# Nanobody mutations against a Pseudomonadota transcriptional regulator

Target, a transcriptional regulator from Pseudomonadota: MEALERGQTPDAYFGIGFADLPQLLSTFTPRRWELLKCLSERGPMAVAELARALGRDYKNVHGDIAALSAWMAVARDADGRVSVPWDELDLRVPLQHQAA

Starting nanobody, numbered sequentially along the chain: QVQLQESGGGLVQAGGSLRLSCAVSGSDFSNFNLGWYRQAPGKQREFVASIKRRGTAYYRDSVKGRFTISRDNAKNTVYLQMNSLKPEDTAVYYCNALDVSLRGRSTLQRYWGQGTQVTVSS

The predicted pose of the binder on its target:
Amino acid sequence: MEALERGQTPDAYFGIGFADLPQLLSTFTPRRWELLKCLSERGPMAVAELARALGRDYKNVHGDIAALSAWMAVARDADGRVSVPWDELDLRVPLQHQAA
Amino acid sequence: QVQLQESGGGLVQAGGSLRLSCAVSGSDFSNFNLGWYRQAPGKQREFVASIKRRGTAYYRDSVKGRFTISRDNAKNTVYLQMNSLKPEDTAVYYCNALDVSLRGRSTLQRYWGQGTQVTVSS
Repeated sequence: MEALERGQTPDAYFGIGFADLPQLLSTFTPRRWELLKCLSERGPMAVAELARALGRDYKNVHGDIAALSAWMAVARDADGRVSVPWDELDLRVPLQHQAA
Repeated sequence: QVQLQESGGGLVQAGGSLRLSCAVSGSDFSNFNLGWYRQAPGKQREFVASIKRRGTAYYRDSVKGRFTISRDNAKNTVYLQMNSLKPEDTAVYYCNALDVSLRGRSTLQRYWGQGTQVTVSS
């Protein structure tokens, strides 16, 4: 995995480069994407609140938050709430794979 | 050094209005997501409002429709307009800035102001 760019100025974007589509899909699963969109739309909330909003088990949502935080897609606020700090994510997958 | 200075707090009667300001210095203001938190005596600090770099705003449910967060990038200032104030809004209000530039860092950096007292009398 190689990160393309990180957020800079107001016109900058937060970008993540993936080796291939399977890596992207295993990282940003449909459930994790739903979580990310919900959090981005509703704003900062506790993980328990987010689990209730999604109708999902707390432990699984907590795990998804940990995974997304490792990619910096999600951050923790000062009172322990989680949020999406970015206005958008730029996800890139090369269609031509080069041997290492 | 990044420094945050709140102002605009004070004593107001219920139903009144106040406008809080937070001036940010020591870094590029356009790189921050800004927010307001508050803490009443004997209670934990709680989220009030936040605004992202591009202007998307979020509010605690109990203040929606009464409070408005805004930012002025030319003046390096974030505001909290507080209308229809209630005694339960009485608290010290803190400005918060989250640096999303990641320049040379692997984690996001948060900064806090010293707080400004808001007291709403019944």

All structures and effects on binding were computed, and none has been tested experimentally.

## R110E

Binder R110, in CDR3, hydrogen-bonded to the target's R76 backbone and packed against its D77. Predicted binding for the R110E variant showed a gain over the starting design, and the mutation was kept. E110 hydrogen-bonded to the target's A78 backbone, and binder R45 gained a backbone hydrogen bond to target R81. These bonds may have outweighed placing a negative charge beside D77.

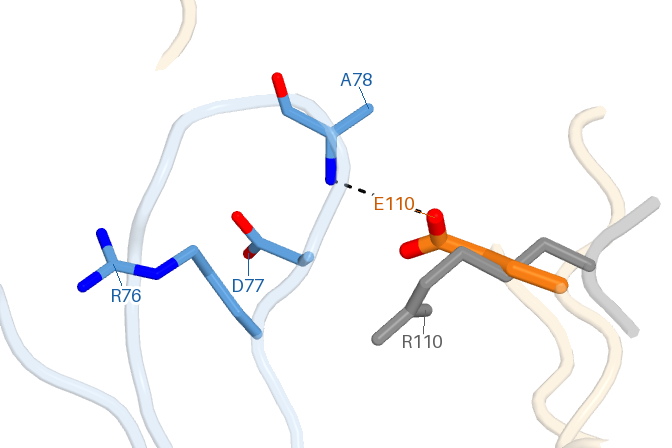
R110E near target R76, D77 and A78, with the old side chain gray, the new one orange and target residues blue. Dashes in these pictures mark polar contacts in a single prediction; some don't hold up in repeat predictions, and the text doesn't count them.

## L108V

In CDR3, L108 lay against target M72, P85 and W86. With L108V, predicted binding turned sharply downward, and the step was discarded. The complex could not be modeled reliably. Valine was probably too short to fill this hydrophobic patch.

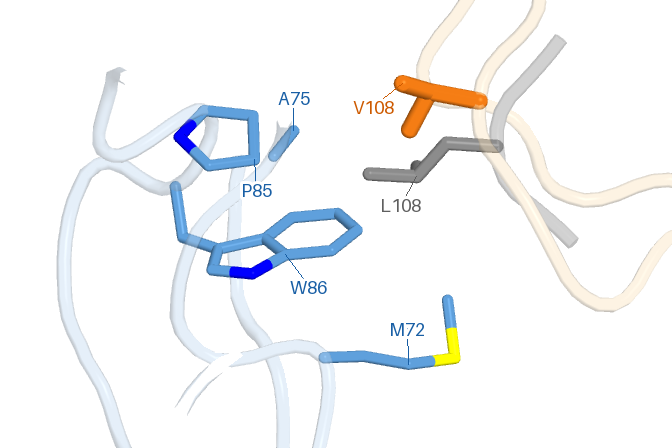
L108V near target M72, P85 and W86.

## K52L/L98Y

K52 in CDR2 hydrogen-bonded to the target backbone at V84 and W86, while L98 in CDR3 grazed target P85. Under K52L/L98Y, modeled affinity slipped, and neither mutation was kept. Y98 bonded to the target's R76 backbone, but L52 merely rested against target D87, with which binder R54 lost its salt bridge. Losing lysine's hydrogen bonds was a plausible cause, though this was not isolated.

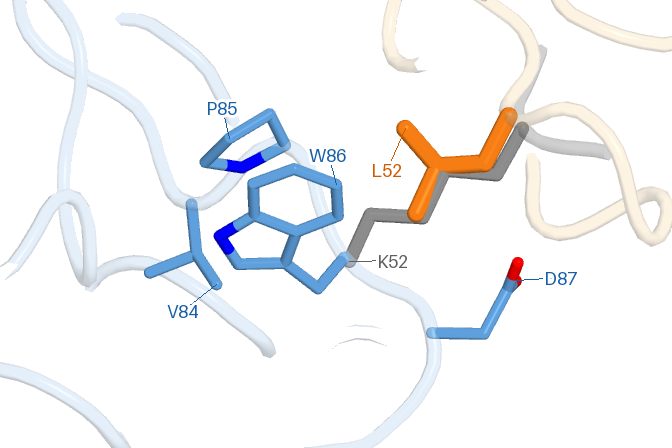
K52L near target V84, P85, W86 and D87.

## K52E

This step changed only K52, the hydrogen-bond donor to the target's V84 and W86 backbone. Swapping in glutamate gave a far weaker predicted binder, which was rejected. No dependable binding geometry emerged. Glutamate cannot donate those bonds and would likely be repelled by target D87.

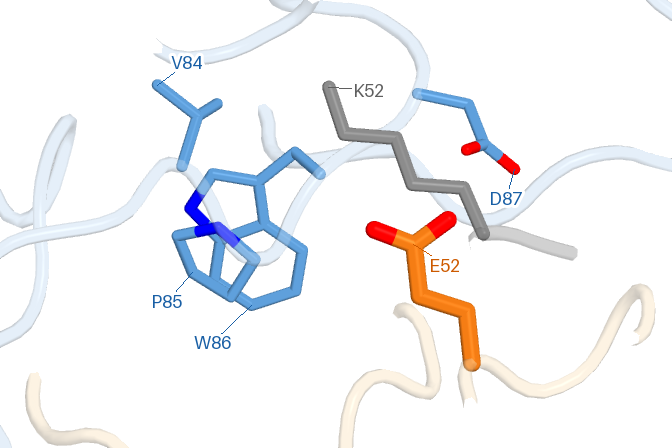
K52E near target V84, W86 and D87.

## R53Y/T107E

R53 in CDR2 leaned on target A12, and T107 in CDR3 brushed target M72. With R53Y/T107E, the binder was predicted to hold the target more firmly and became the best design so far. Y53 packed against target D11, W86 and D87 and hydrogen-bonded to the D87 backbone. Binder N31 gained bonds to the target backbone at P10 and A12, while E107 remained peripheral. The contacts pointed to tyrosine, but the two effects were not separated.

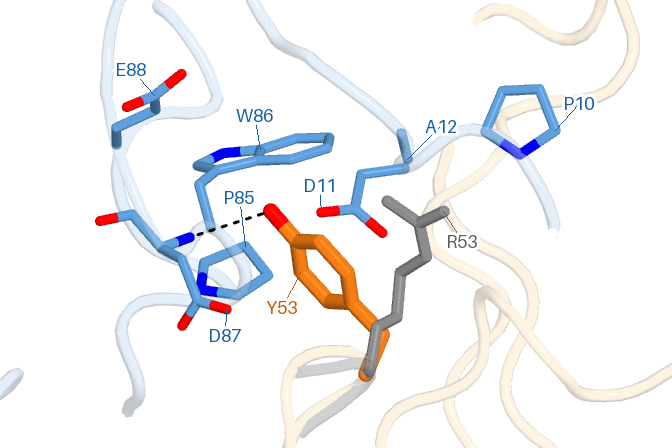
R53Y near target D11, A12, W86 and D87.

## Y58F

Y58 in CDR2 lay along target S40 to G43 and hydrogen-bonded to the S40 backbone. In the presence of Y58F, computed binding appeared essentially unaffected, and tyrosine stayed. F58 lost S40 but still covered target E41, R42 and G43, suggesting that the ring mattered more than the hydroxyl.

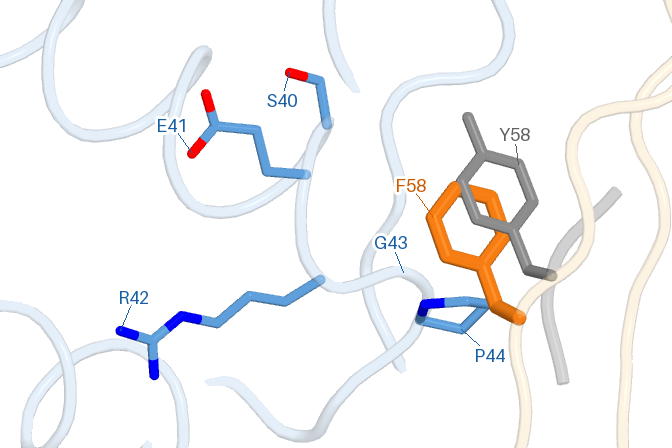
Y58F near target S40 to P44.

## K52H/Y53N

Binder K52 now had a salt bridge to target D87 as well as its two bonds to the backbone, and Y53 contacted target D11, W86 and D87. The predicted result for K52H/Y53N was a large loss relative to the best design so far, and both were dropped. The binder's placement became uncertain. Losing lysine's reach and charge, tyrosine's broad ring, or both could have been responsible.

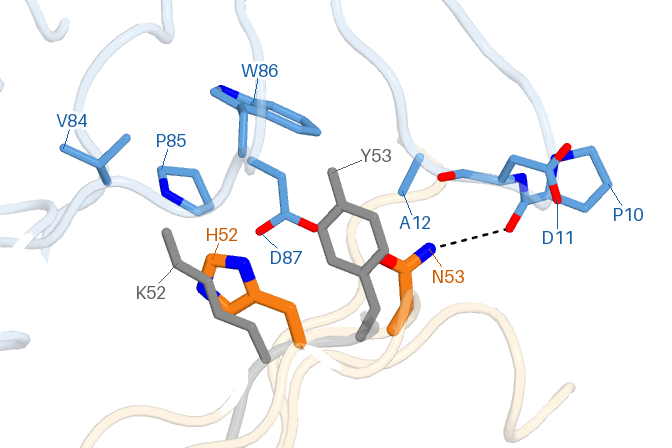
K52H/Y53N near target D11, V84, W86 and D87.

## S50I/K52N

S50 in CDR2 lightly touched target P44, while K52 engaged target V84, W86 and D87. Predicted binding moved steeply downward with S50I/K52N, and the pair was discarded. No reliable complex was obtained. Asparagine was probably too short to replace lysine and lacked its charge, although isoleucine's bulk may also have contributed.

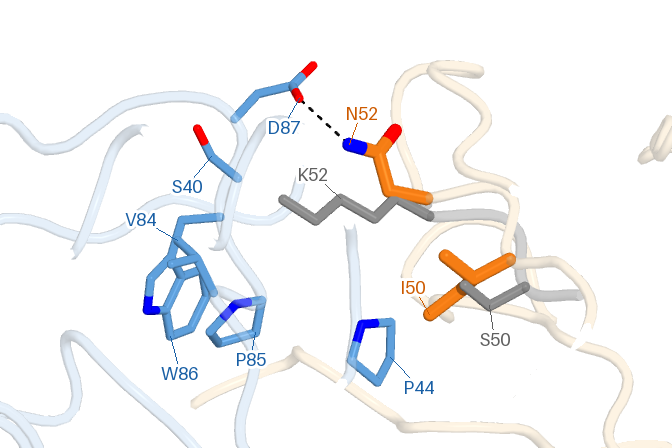
S50I/K52N near target P44, V84, W86 and D87.

## L98Q

Binder L98 only skimmed target A75 and P85. When L98Q was made, predicted affinity fell, so leucine stayed. Q98 made the same faint contacts, and binder Y37 gained a hydrogen bond to target D77. The contacts did not clearly explain the loss.

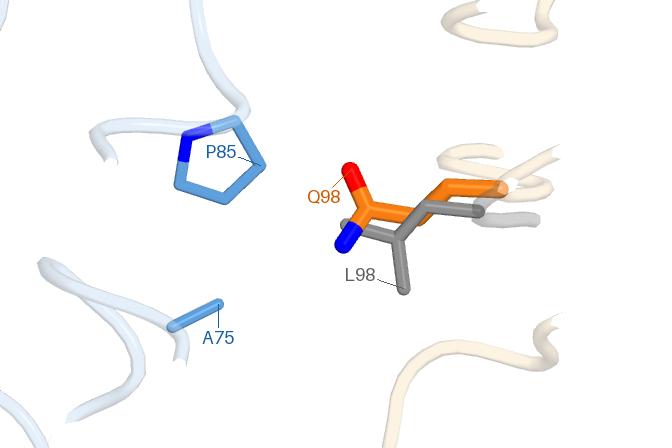
L98Q near target A75 and P85.

## N33D/E110D

N33 in CDR1 hydrogen-bonded to the target's P85 backbone, and E110 contacted target D77 and the A78 backbone. Introducing N33D/E110D left a much weaker binder in the prediction, and it was set aside. Its position on the target was unresolved. Aspartate cannot donate a bond as asparagine does and has less reach than glutamate, so either mutation could have been costly.

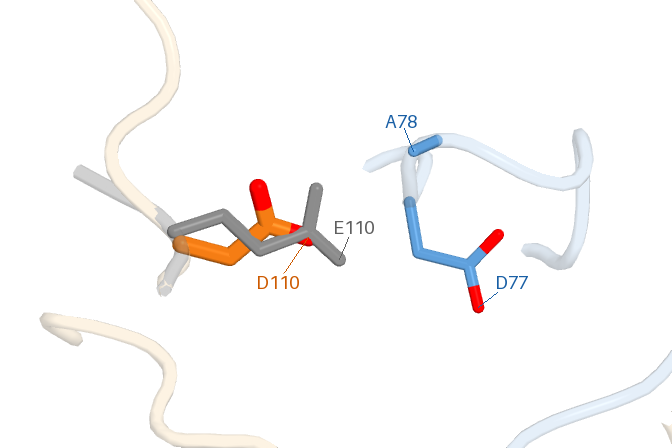
E110D near target D77 and A78, with the variant laid onto the earlier design's pose.

## L98F/V100T

In CDR3, L98 grazed target A75 and P85, and V100 packed against target W86. With L98F/V100T, the modeled binder held the target more tightly and became the best design so far. F98 reached target D77, while T100 kept the W86 contact and added a backbone hydrogen bond to target R6. Either gain may have offset binder N31 losing its bonds to target P10 and A12.

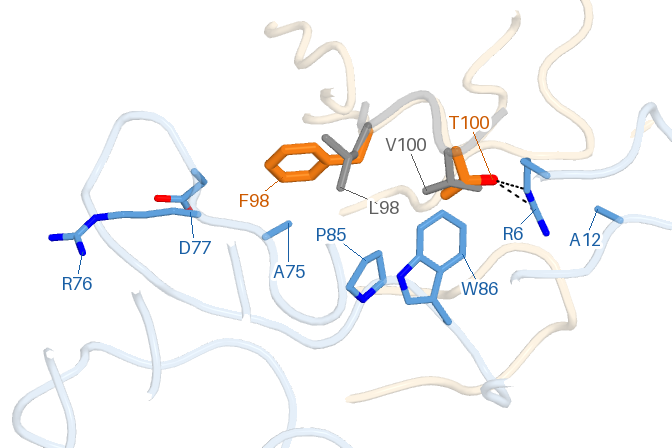
L98F/V100T near target R6, D77, P85 and W86.

## N33G/F98L

Binder N33 bonded to the target's P85 backbone, and F98 rested on target D77. Predicted binding appeared greatly diminished with N33G/F98L, which was not retained. The model gave no trustworthy arrangement. Because earlier designs had tolerated L98, removal of the N33 side chain was the likelier cause, though it was not tested alone.

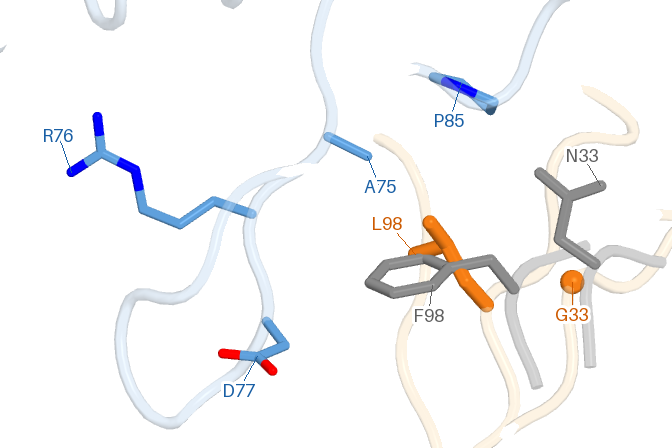
N33G/F98L near target D77 and P85.

## Y53F/E107T

Binder Y53 packed against target W86 and bonded to the D87 backbone, while E107 had only marginal contact with target M72. For Y53F/E107T, the computed result was a loss relative to the best design so far, and both were rejected. F53 lacked the hydrogen bond and only grazed target P85 and W86, whereas T107 sat much as E107 had. Tyrosine's hydroxyl may have held the ring in place, although the lost charge at 107 could also have mattered.

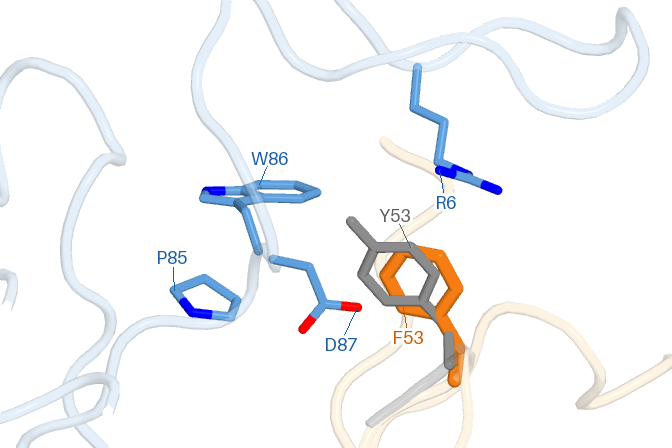
Y53F near target P85, W86 and D87.

## Y53H/T100S

Binder Y53 and T100 both lay against target W86, with hydrogen bonds to target D87 and R6, respectively. Y53H/T100S sent predicted binding far downward and was discarded. No binding mode could be assigned with confidence. Shrinking both side chains may have removed too much packing around W86.

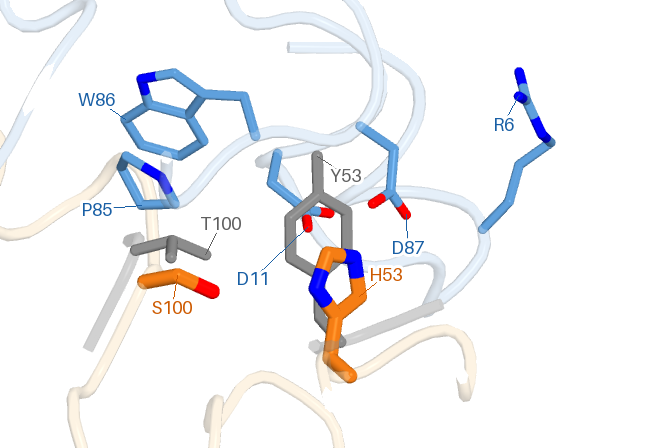
Y53H/T100S near target R6, W86 and D87.

## R103H

R103 in CDR3 made no lasting contact with the target. With R103H, predicted affinity was preserved, and arginine was left in place. H103 also stayed clear of the target, which probably explained the tolerance.

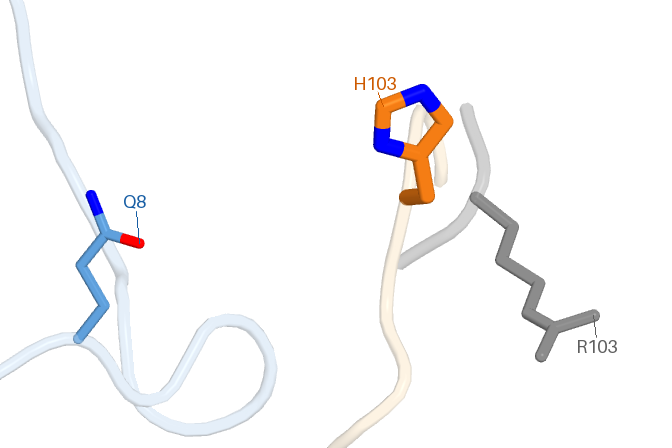
R103H with target Q8.

## D28Y/L102G

D28 in CDR1 had no consistent target contact, while L102 in CDR3 packed against target R6 and M72. Swapping in D28Y/L102G produced a far weaker predicted binder, which was rejected. Y28 reached target P10, but G102 lost contact with the target. The missing leucine packing and glycine's added flexibility were plausible causes, though tyrosine's effect was not isolated.

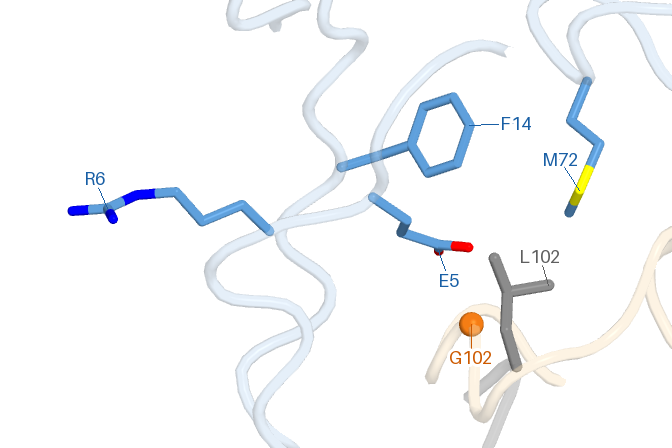
L102G near target R6, F14 and M72.

## Final design and target preferences

The best design overall carried R53Y/L98F/V100T/T107E/R110E. It was predicted to bind far better than the starting nanobody, with moderate confidence in the modeled interface.

Final sequence: QVQLQESGGGLVQAGGSLRLSCAVSGSDFSNFNLGWYRQAPGKQREFVASIKYRGTAYYRDSVKGRFTISRDNAKNTVYLQMNSLKPEDTAVYYCNAFDTSLRGRSELQEYWGQGTQVTVSS

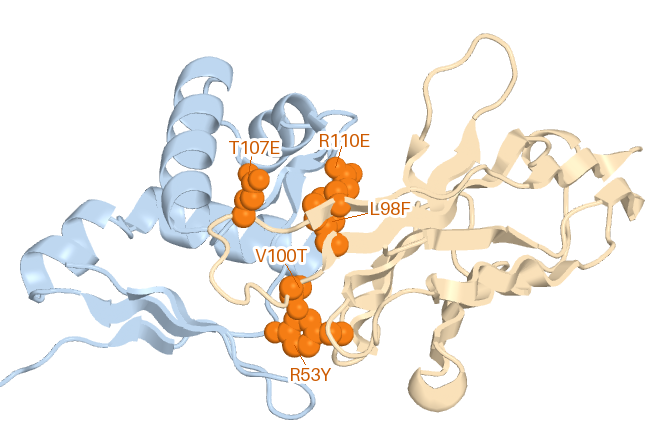
The final complex, with the target pale blue, the binder pale orange and side chains that differ from the start as orange spheres.

The predictions favored a binder that hydrogen-bonded to the target backbone from V84 to D87. Binder K52 supplied a long, positive donor that also paired with target D87, N33 a neutral donor to target P85, and Y53 a ring and hydroxyl for target W86 and D87. Every variant that replaced one of these three lost predicted binding, although only K52 was changed alone.

Around target M72, P85 and W86, the models favored full-sized leucines at binder positions 102 and 108, with threonine at 100. Near target D77 and A78, they favored glutamate over arginine at 110 despite the like charge, and phenylalanine at 98 when paired with T100. An aromatic ring at 58, with or without a hydroxyl, suited target E41 to G43, while position 103 tolerated histidine. The predictions argued against a negative charge at 52, glutamine at 98, and smaller side chains facing the target's M72 and W86 patch.